Tuning a nanobody against a PqqD family protein

The target, a PqqD family protein from an Anaerolineales bacterium: MTSQLIPAPPAGVISRRLDNETILVSPDAGKIRVLNEVGSHIWQLINGQNNVAAIEAALTAHYNVAPEQVRQDVRAFLDDLTRRGLLEWQTVNTA

The starting design, a 126-residue nanobody: QVQLVESGGGPVEAGGSLRLSCAASGRTFSNYNVAWFRQAPGKEREFLSVLGPGGRGTSIADSVKGRFTMSRDPAKITVYLQMNGLKPEDTAVYYCAAVIGPLYSPSEGPRYYSDWGQGTQVTVSS

Here is the predicted structure of the unmutated complex.
Amino acid sequence: MTSQLIPAPPAGVISRRLDNETILVSPDAGKIRVLNEVGSHIWQLINGQNNVAAIEAALTAHYNVAPEQVRQDVRAFLDDLTRRGLLEWQTVNTA
Amino acid sequence: QVQLVESGGGPVEAGGSLRLSCAASGRTFSNYNVAWFRQAPGKEREFLSVLGPGGRGTSIADSVKGRFTMSRDPAKITVYLQMNGLKPEDTAVYYCAAVIGPLYSPSEGPRYYSDWGQGTQVTVSS
Repeated sequence: MTSQLIPAPPAGVISRRLDNETILVSPDAGKIRVLNEVGSHIWQLINGQNNVAAIEAALTAHYNVAPEQVRQDVRAFLDDLTRRGLLEWQTVNTA
Repeated sequence: QVQLVESGGGPVEAGGSLRLSCAASGRTFSNYNVAWFRQAPGKEREFLSVLGPGGRGTSIADSVKGRFTMSRDPAKITVYLQMNGLKPEDTAVYYCAAVIGPLYSPSEGPRYYSDWGQGTQVTVSS
């Protein structure tokens, strides 16, 4: 089975952009997480249409940071969001 | 879900030094931004310093610049706050706080940190 994993916001997660920050609210825990400018930029790309490589490429183009460092930072961030119930993963299969 | 434990607090005479430690239970700090805050009785939590992975996003408050230094061990398991030239006004409960993810600019507000320790008391006598 060939599949592509694409991160997306779960149903029920509320987000609100204020200036260059993003506030995320989990429906389960009532906990609030505030994303800084970079986290907000990543969150904008989490729209069900970008795989992880596309997100990494966009940040590398924008922030003049080594691609290796971007990859480490993005993957750690997405893993953390997943563990907190703030991210889900969609599998796109080809028939 | 990082459980944080501060240690190294206690009584110290003015002019003395202390080194506080913050350790993560269950995993390393390798991808975390770790900060120190303090809270004196009746006051709000005051930001002291933040240290990101590889030194990115590192910052220190003007009030302690030159006296306090933050560092991370090579295994990235423990974060330290070295406090020199201590004054009675440094008396407070000291907290470490952590958040994972990229930090390409300093994050000094407590709202950015998702994980907090229980604190360690520092008491500086005159």

The site on the target combines helical residues, including Val38, Ile42, Asp73, Phe77, Asp80 and Arg84, with strand residues such as Glu21, Arg33 and Val34, and the loop residues Asn36 and Val65. The nanobody meets it mainly through its third binding loop, CDR3, while its CDR2 residue Arg56 forms a salt bridge with the target's Asp73. Numbering runs sequentially along each chain and follows no antibody scheme, and every swap is in the binder. All structures here are computed, and each effect on binding is a model's judgment of the interface, not a measurement.

Step 1. Problem: What does G57Y, in CDR2, do to the starting design? Solution: It is predicted to impair binding. Gly57 has no lasting contact with the target, yet with tyrosine there the model cannot place the nanobody reliably. The contacts do not explain why.

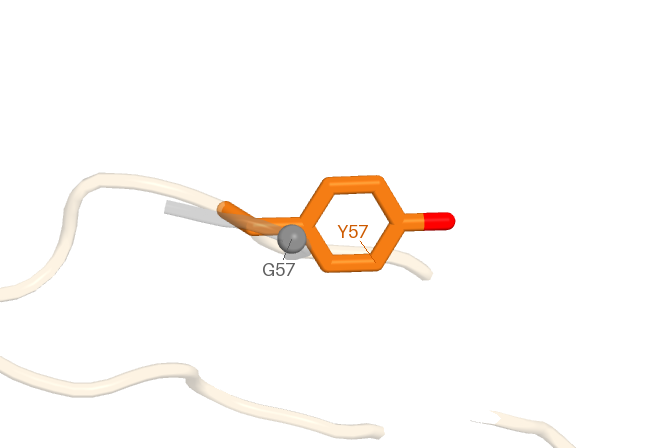
G57Y on the earlier design's pose, with the old side chain gray and the new one orange; target residues, blue in these close-ups, are too distant to be drawn. In every panel, a dashed line is a polar contact in that particular model; only those that persist from model to model count as bonds in the text.

Step 2. Problem: How do Y104M, Y112L and D115F fare together in CDR3? Solution: They score below the start. Tyr104 lies against the target's Val38 and Val65 and hydrogen-bonds to Asp73, Tyr112 hydrogen-bonds to Glu21, and Asp115 only grazes Arg84. No dependable pose emerges, perhaps because both tyrosine rings are gone, though no swap is isolated.

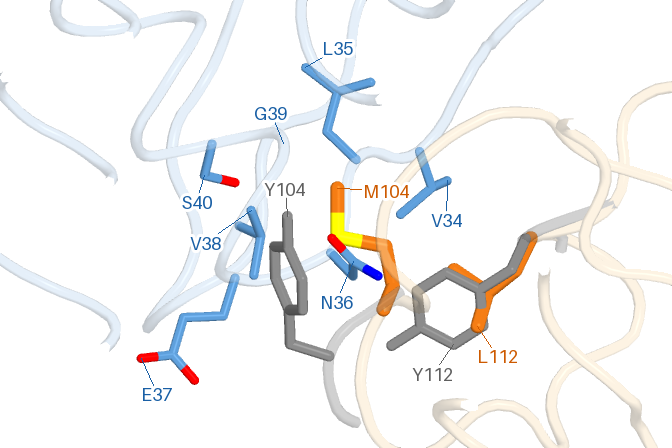
Y104M and Y112L on the earlier pose, with target residues Val34 to Ser40.

Step 3. Problem: What if I100E puts an acid in CDR3? Solution: The swap is predicted to be harmful. Ile100 rests on the target's Ala76 and Asp80, so glutamate probably brings a negative charge beside another one. The variant's placement is uncertain.

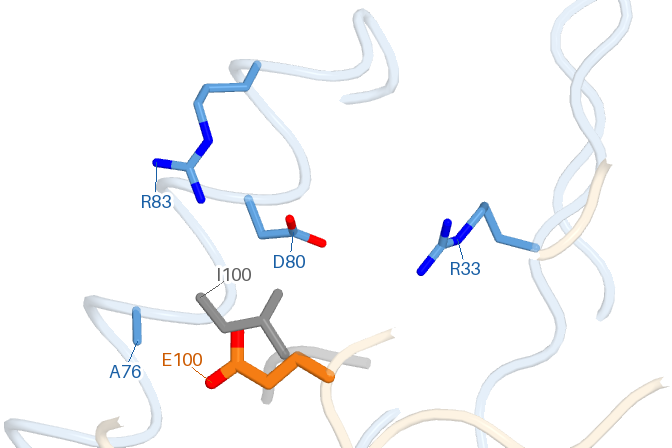
I100E with the target's Arg33, Ala76, Asp80 and Arg83.

Step 4. Problem: What comes of pairing Y112L with D115I? Solution: The pair is predicted to diminish binding, and gives no trustworthy pose. Tyr112 covers the target's Glu21, Val34 and Asn36, and leucine cannot reproduce its hydrogen bond to Glu21. That is a plausible cause, but Asp115, near the target's Arg84, loses its charge at the same time.

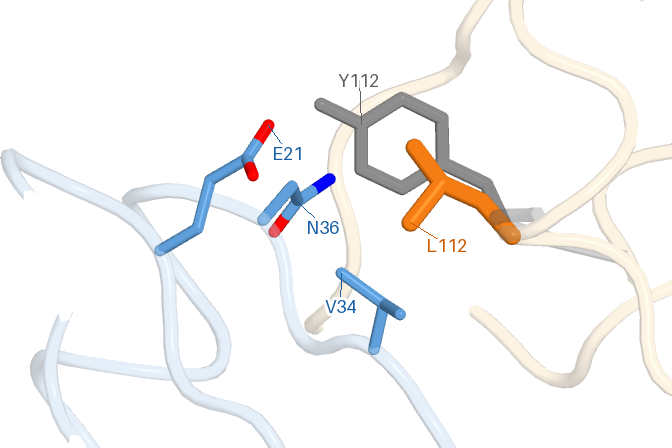
Y112L on the earlier pose, with the target's Glu21, Val34 and Asn36.

Step 5. Problem: How does CDR3 respond to P102R and S107M? Solution: The variant scores below the start and cannot be placed with confidence. Pro102 sits against the target's Val38, Ile42, Asp73 and Phe77, a largely nonpolar patch likely to suit a compact ring better than a long, charged chain. Ser107 only brushes Asn36, so its share is unclear.

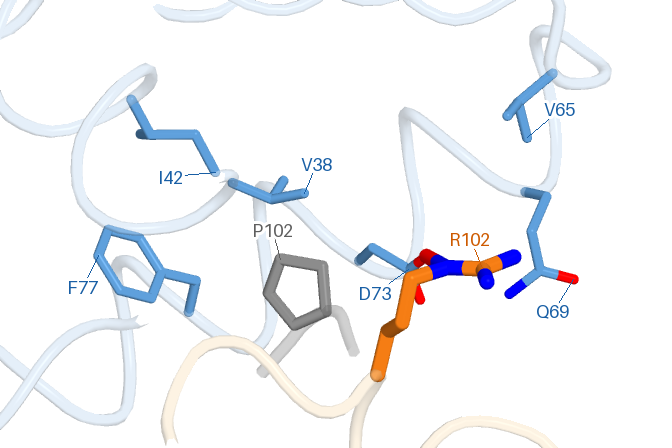
P102R with target residues including Val38, Ile42, Asp73 and Phe77.

Step 6. Problem: What happens with N31F in CDR1 plus Y104R and R111Y in CDR3? Solution: Together they are predicted to impair binding. Asn31 makes no regular contact, but the other swaps put a charge where Tyr104 meets the target's valines and remove Arg111's salt bridge to Glu21. Either could account for the unsettled pose.

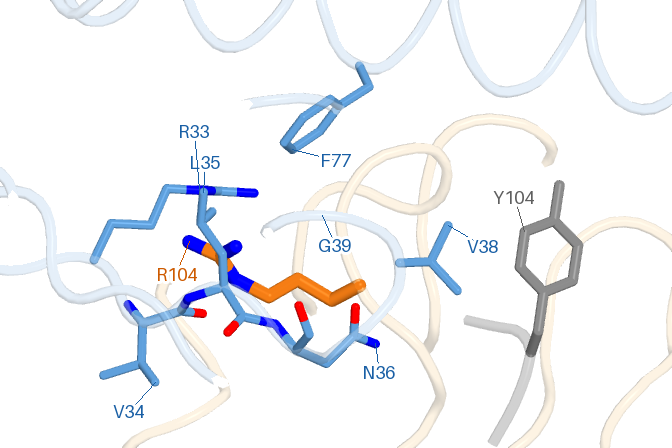
Y104R on the earlier pose, with target residues including Asn36, Val38 and Phe77.

Step 7. Problem: What does removing a hydroxyl with Y104F do? Solution: It is predicted to improve binding, and this becomes the best design so far. The ring gives up its hydrogen bond to the target's Asp73 but still touches that residue, Val38 and Val65, and adds Tyr63 and Val70. This mostly hydrophobic pocket seems to prefer a nonpolar ring. Elsewhere, the binder's Pro102 trades Asp73 for Gly39, and its Ser114 loses a hydrogen bond to Arg84.

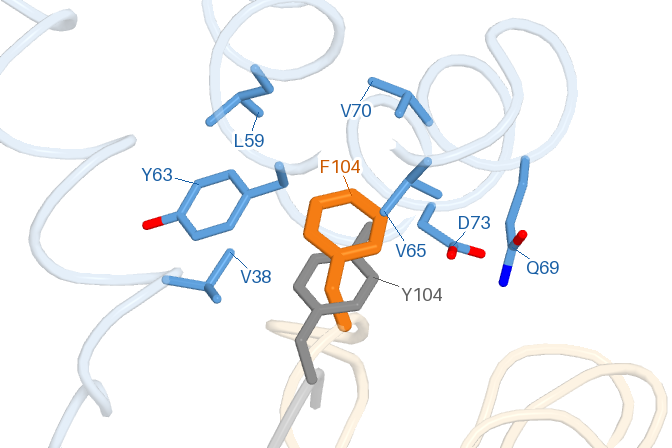
Y104F with target residues including Val38, Tyr63, Val65, Val70 and Asp73.

Step 8. Problem: With Phe104 in place, how do I100L and P102Y fare? Solution: They score far below the best design so far. Ile100 makes a backbone hydrogen bond to the target's Arg33, and Pro102 nestles against Val38, Gly39 and Phe77. Altering the branching of one and the rigidity of the other may distort the loop, and no reliable pose is found.

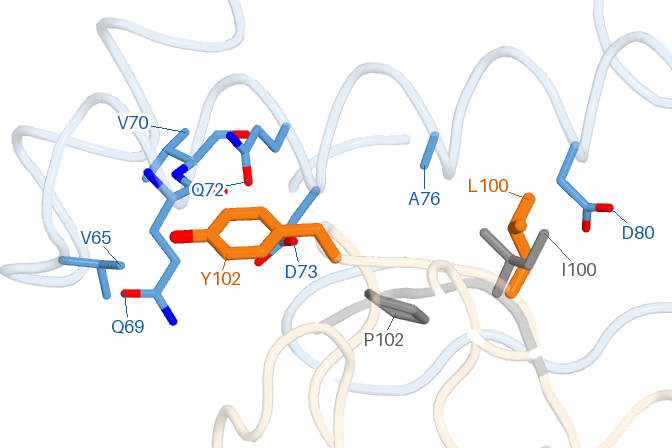
P102Y and I100L on the earlier pose, with target residues including Gln69, Asp73, Ala76 and Asp80.

Step 9. Problem: What is the effect of G101A with D115G? Solution: They are predicted to diminish binding greatly, leaving the pose in doubt. Gly101 skims the target's Arg33 and Phe77, where even a methyl group may be crowded. Asp115 by now forms a salt bridge with Arg84, which glycine cannot make. Either swap could be responsible.

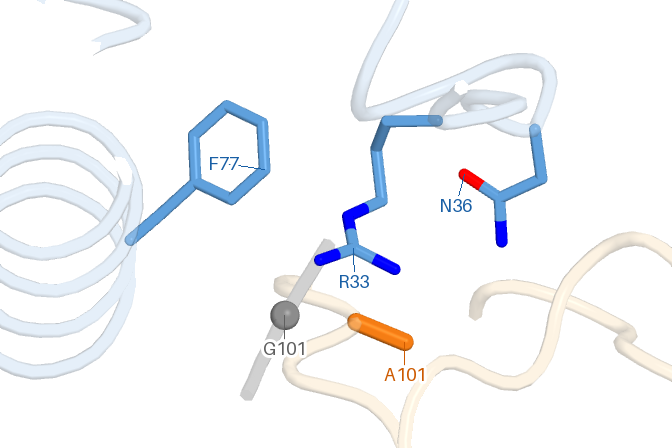
G101A with the target's Arg33, Asn36 and Phe77.

Step 10. Problem: What about I100F on its own? Solution: It is predicted to be very harmful. Isoleucine fits against the target's Ala76 and Asp80 while its backbone bonds to Arg33. The broader ring may not fit that arrangement, and the model settles on no clear alternative.

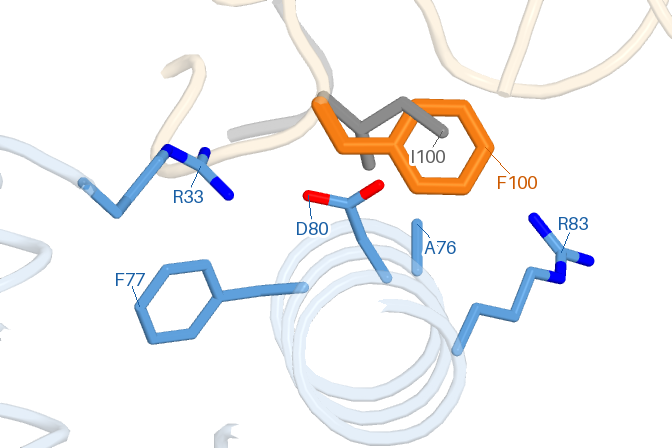
I100F with target residues including Arg33, Ala76, Phe77 and Asp80.

Step 11. Problem: How does G57Y do alongside S114D? Solution: The pair is predicted to boost binding, and both swaps are carried forward. Ser114 hardly reaches the target's Arg84, whereas Asp114 forms salt bridges with Arg33 and Arg84, despite lying near the like-charged Asp80. The binder's Asp115 gives up its bridge to Arg84, its Pro102 leaves Gly39, and its Arg27 no longer sits near the like-charged Arg83. Tyr57 makes no lasting contact, so Asp114 is the likelier source of the gain, though it is not tested alone.

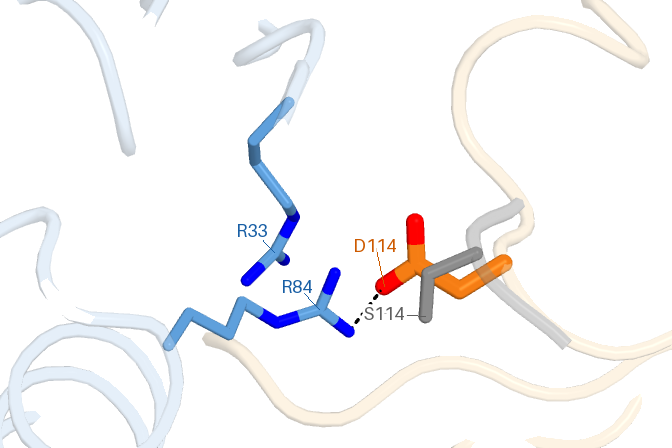
S114D with the target's Arg33 and Arg84.

Step 12. Problem: What follows from F104Y combined with D114G? Solution: The variant scores far below the best design so far and has no convincing pose. A hydroxyl returns to the pocket around the target's Val38, Tyr63 and Val70, and the salt bridges to Arg33 and Arg84 lose their acid. Both changes plausibly contribute.

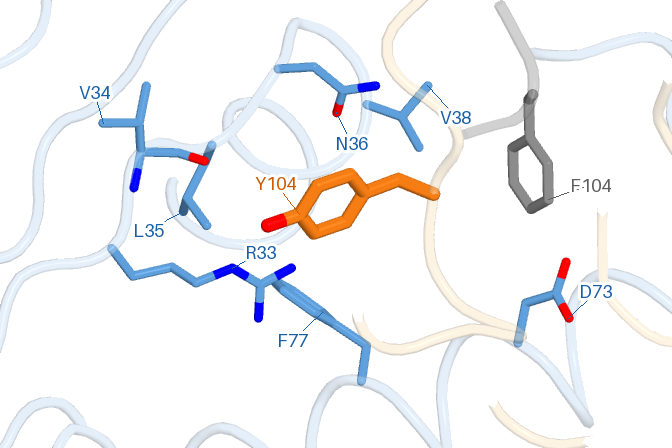
F104Y on the earlier pose, with target residues including Val38, Asp73 and Phe77.

Step 13. Problem: How do G101R and R111S fare together? Solution: They are predicted to impair binding severely. Arginine at 101 brings bulk and positive charge next to the target's Arg33, while serine at 111 cannot keep the salt bridge to Glu21. The pose is unresolved, and the two effects cannot be separated.

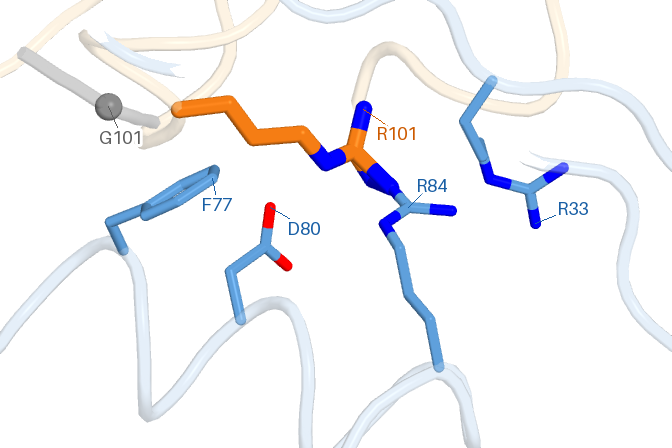
G101R with the target's Arg33, Phe77, Asp80 and Arg84.

Step 14. Problem: What does I100F do now that Tyr57 and Asp114 are present? Solution: It scores far below the best design so far. Phe100 still touches the target's Ala76 and Asp80, but the pose shifts and the backbone hydrogen bond to Arg33 disappears. The binder's Pro102 loses Val38 and Ile42, and its Phe104 loses Tyr63, suggesting that a ring in this spot pries the loop away.

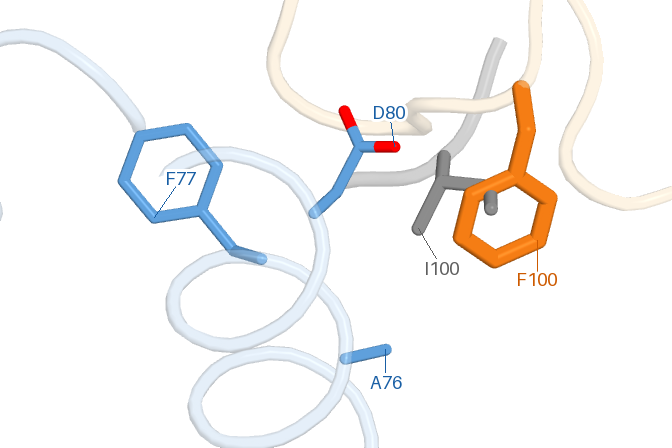
I100F with the target's Ala76, Phe77 and Asp80.

Step 15. Problem: What does lengthening a CDR3 side chain with V99L do? Solution: It is predicted to diminish binding. Leucine, like valine, only grazes the target's Arg33. The binder's Phe104 gains contact with Leu59, and its Asp114 is no longer close to Asp80. Both look favorable, so the contacts leave this result unexplained.

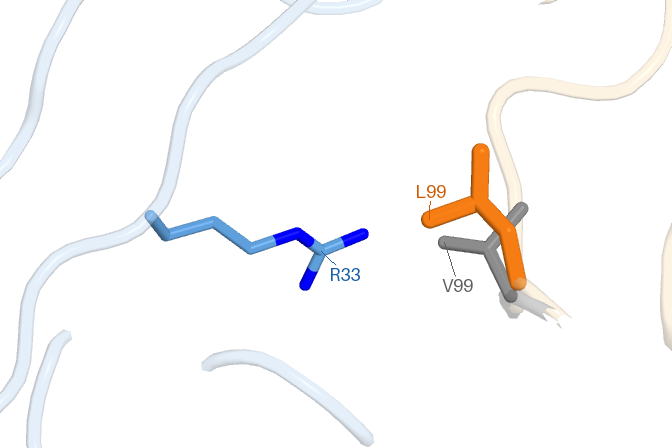
V99L with the target's Arg33.

Step 16. Problem: What happens when L103P places a second proline beside Pro102? Solution: The swap is predicted to be helpful and is kept. Leu103 scarcely meets the target's Asn36, but Pro103 presses against Ile42, Asp73 and Phe77. The binder's Pro102 moves from Val38 and Ile42 to Asn36 and Gly39, its Gly101 gains a backbone hydrogen bond to Arg33, and its Phe104 leaves Asp73. The paired prolines probably stiffen the loop in a shape that suits this surface.

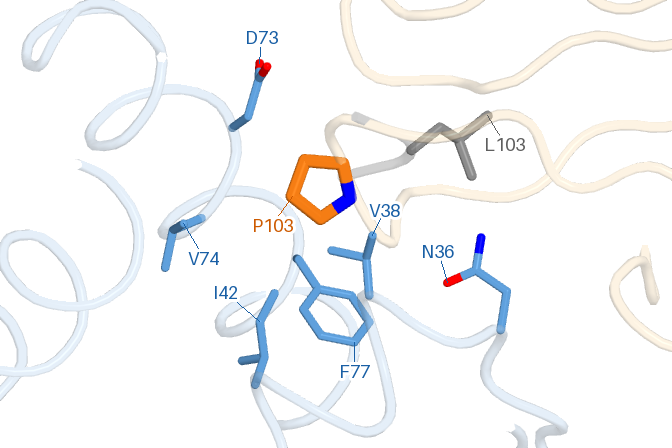
L103P with target residues including Asn36, Ile42, Asp73 and Phe77.

Step 17. Problem: How do Y32R in CDR1 and S105G in CDR3 fare? Solution: They are predicted to be very harmful. Position 32 makes no steady contact before or after. Ser105's backbone hydrogen bond to the target's Asn36 is lost, although the binder's Pro106 picks one up, and Phe104 loses the target's Val74. Glycine may loosen the loop, but it is not tested alone.

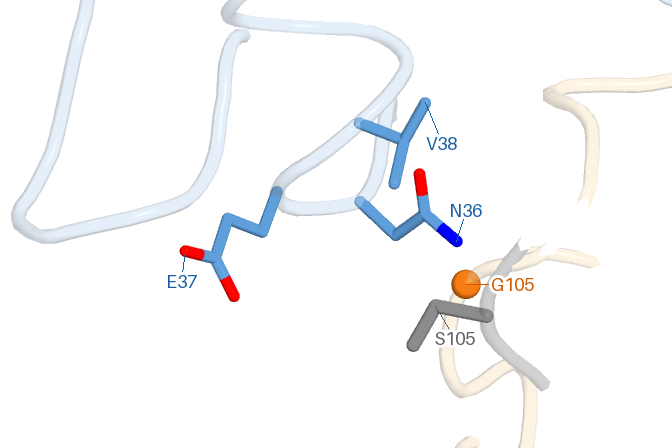
S105G with the target's Asn36, Glu37 and Val38.

Step 18. Problem: What results from N31D, Y57I and V99L together? Solution: They score above the best design so far and replace it. Leu99 now lies against the target's Arg33, Asp31 gives up Asn31's contact with Ala76, and position 57 stays clear of the target. The binder's Pro103 and Ser105 gain Val38, and its Asp115 regains the salt bridge to Arg84. V99L alone scored lower in step 15, before Pro103 arrived, so the credit belongs to the combination.

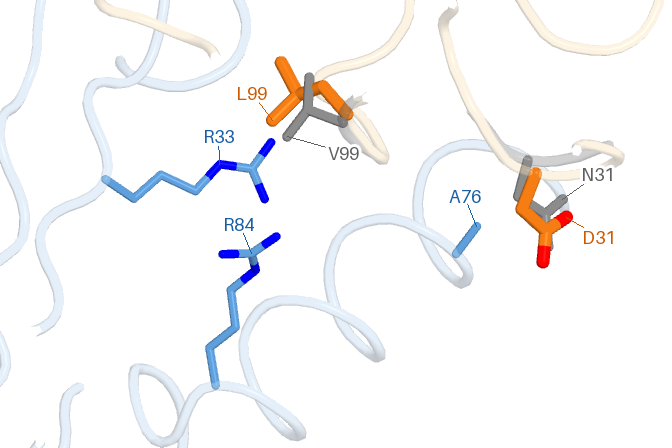
V99L and N31D with the target's Arg33, Ala76 and Arg84.

Step 19. Problem: What about Y32R, I57Y and I100F together? Solution: They score about level with the best design so far, which stays in place. Phe100 finds a different, largely hydrophobic site among the target's Leu24, Arg33, Leu35, Leu81, Arg84 and Leu86, and Tyr57 hydrogen-bonds to Gln69 and Asp73. However, the binder's Arg32 approaches the like-charged Arg84, and its Leu99, Ile100 and Gly101 lose their former packing or backbone bonds to Arg33. Gains and losses appear to cancel.

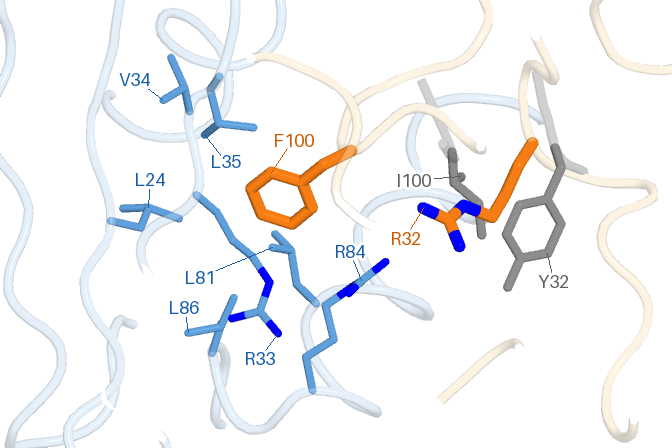
I100F and Y32R, with the old binder laid onto the new pose, beside target residues including Leu24, Leu35, Leu81 and Arg84.

The overall best design comes from step 18. It carries N31D, G57I, V99L, L103P, Y104F and S114D, scores far above the start, and has a confidently predicted interface.

Its sequence: QVQLVESGGGPVEAGGSLRLSCAASGRTFSDYNVAWFRQAPGKEREFLSVLGPGGRITSIADSVKGRFTMSRDPAKITVYLQMNGLKPEDTAVYYCAALIGPPFSPSEGPRYYDDWGQGTQVTVSS

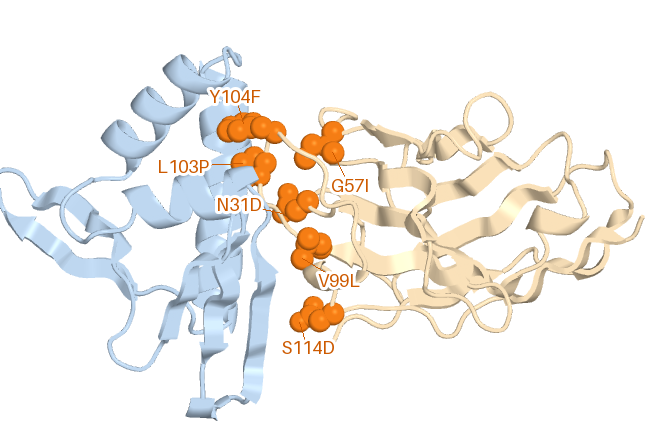
The final complex, with the target pale blue, the binder pale orange and the side chains that differ from the start as orange spheres.

Against this target, the predictions favor a compact, largely nonpolar CDR3 tip. The binder's Ile100 and Gly101 offer backbone hydrogen bonds to the target's Arg33, Pro102 and Pro103 cover the patch around Val38, Ile42 and Phe77, and Phe104 fills the pocket lined by Leu59, Tyr63, Val65 and Val70. The clearest single-swap gains are phenylalanine at 104 and proline at 103.

Around that core, they favor matched polar partners. The binder's Ser105 and Ser107 hydrogen-bond to Asn36, Arg111 and Tyr112 engage Glu21, Arg56 pairs with Asp73, and acids at 114 and 115 meet Arg84.

They disfavor an acid at binder position 100, and phenylalanine there only breaks even when it reaches another pocket alongside other swaps. Enlarging Gly101 or replacing Pro102, Ser105, Arg111 or Tyr112 also looks best avoided, although that evidence comes entirely from combined swaps.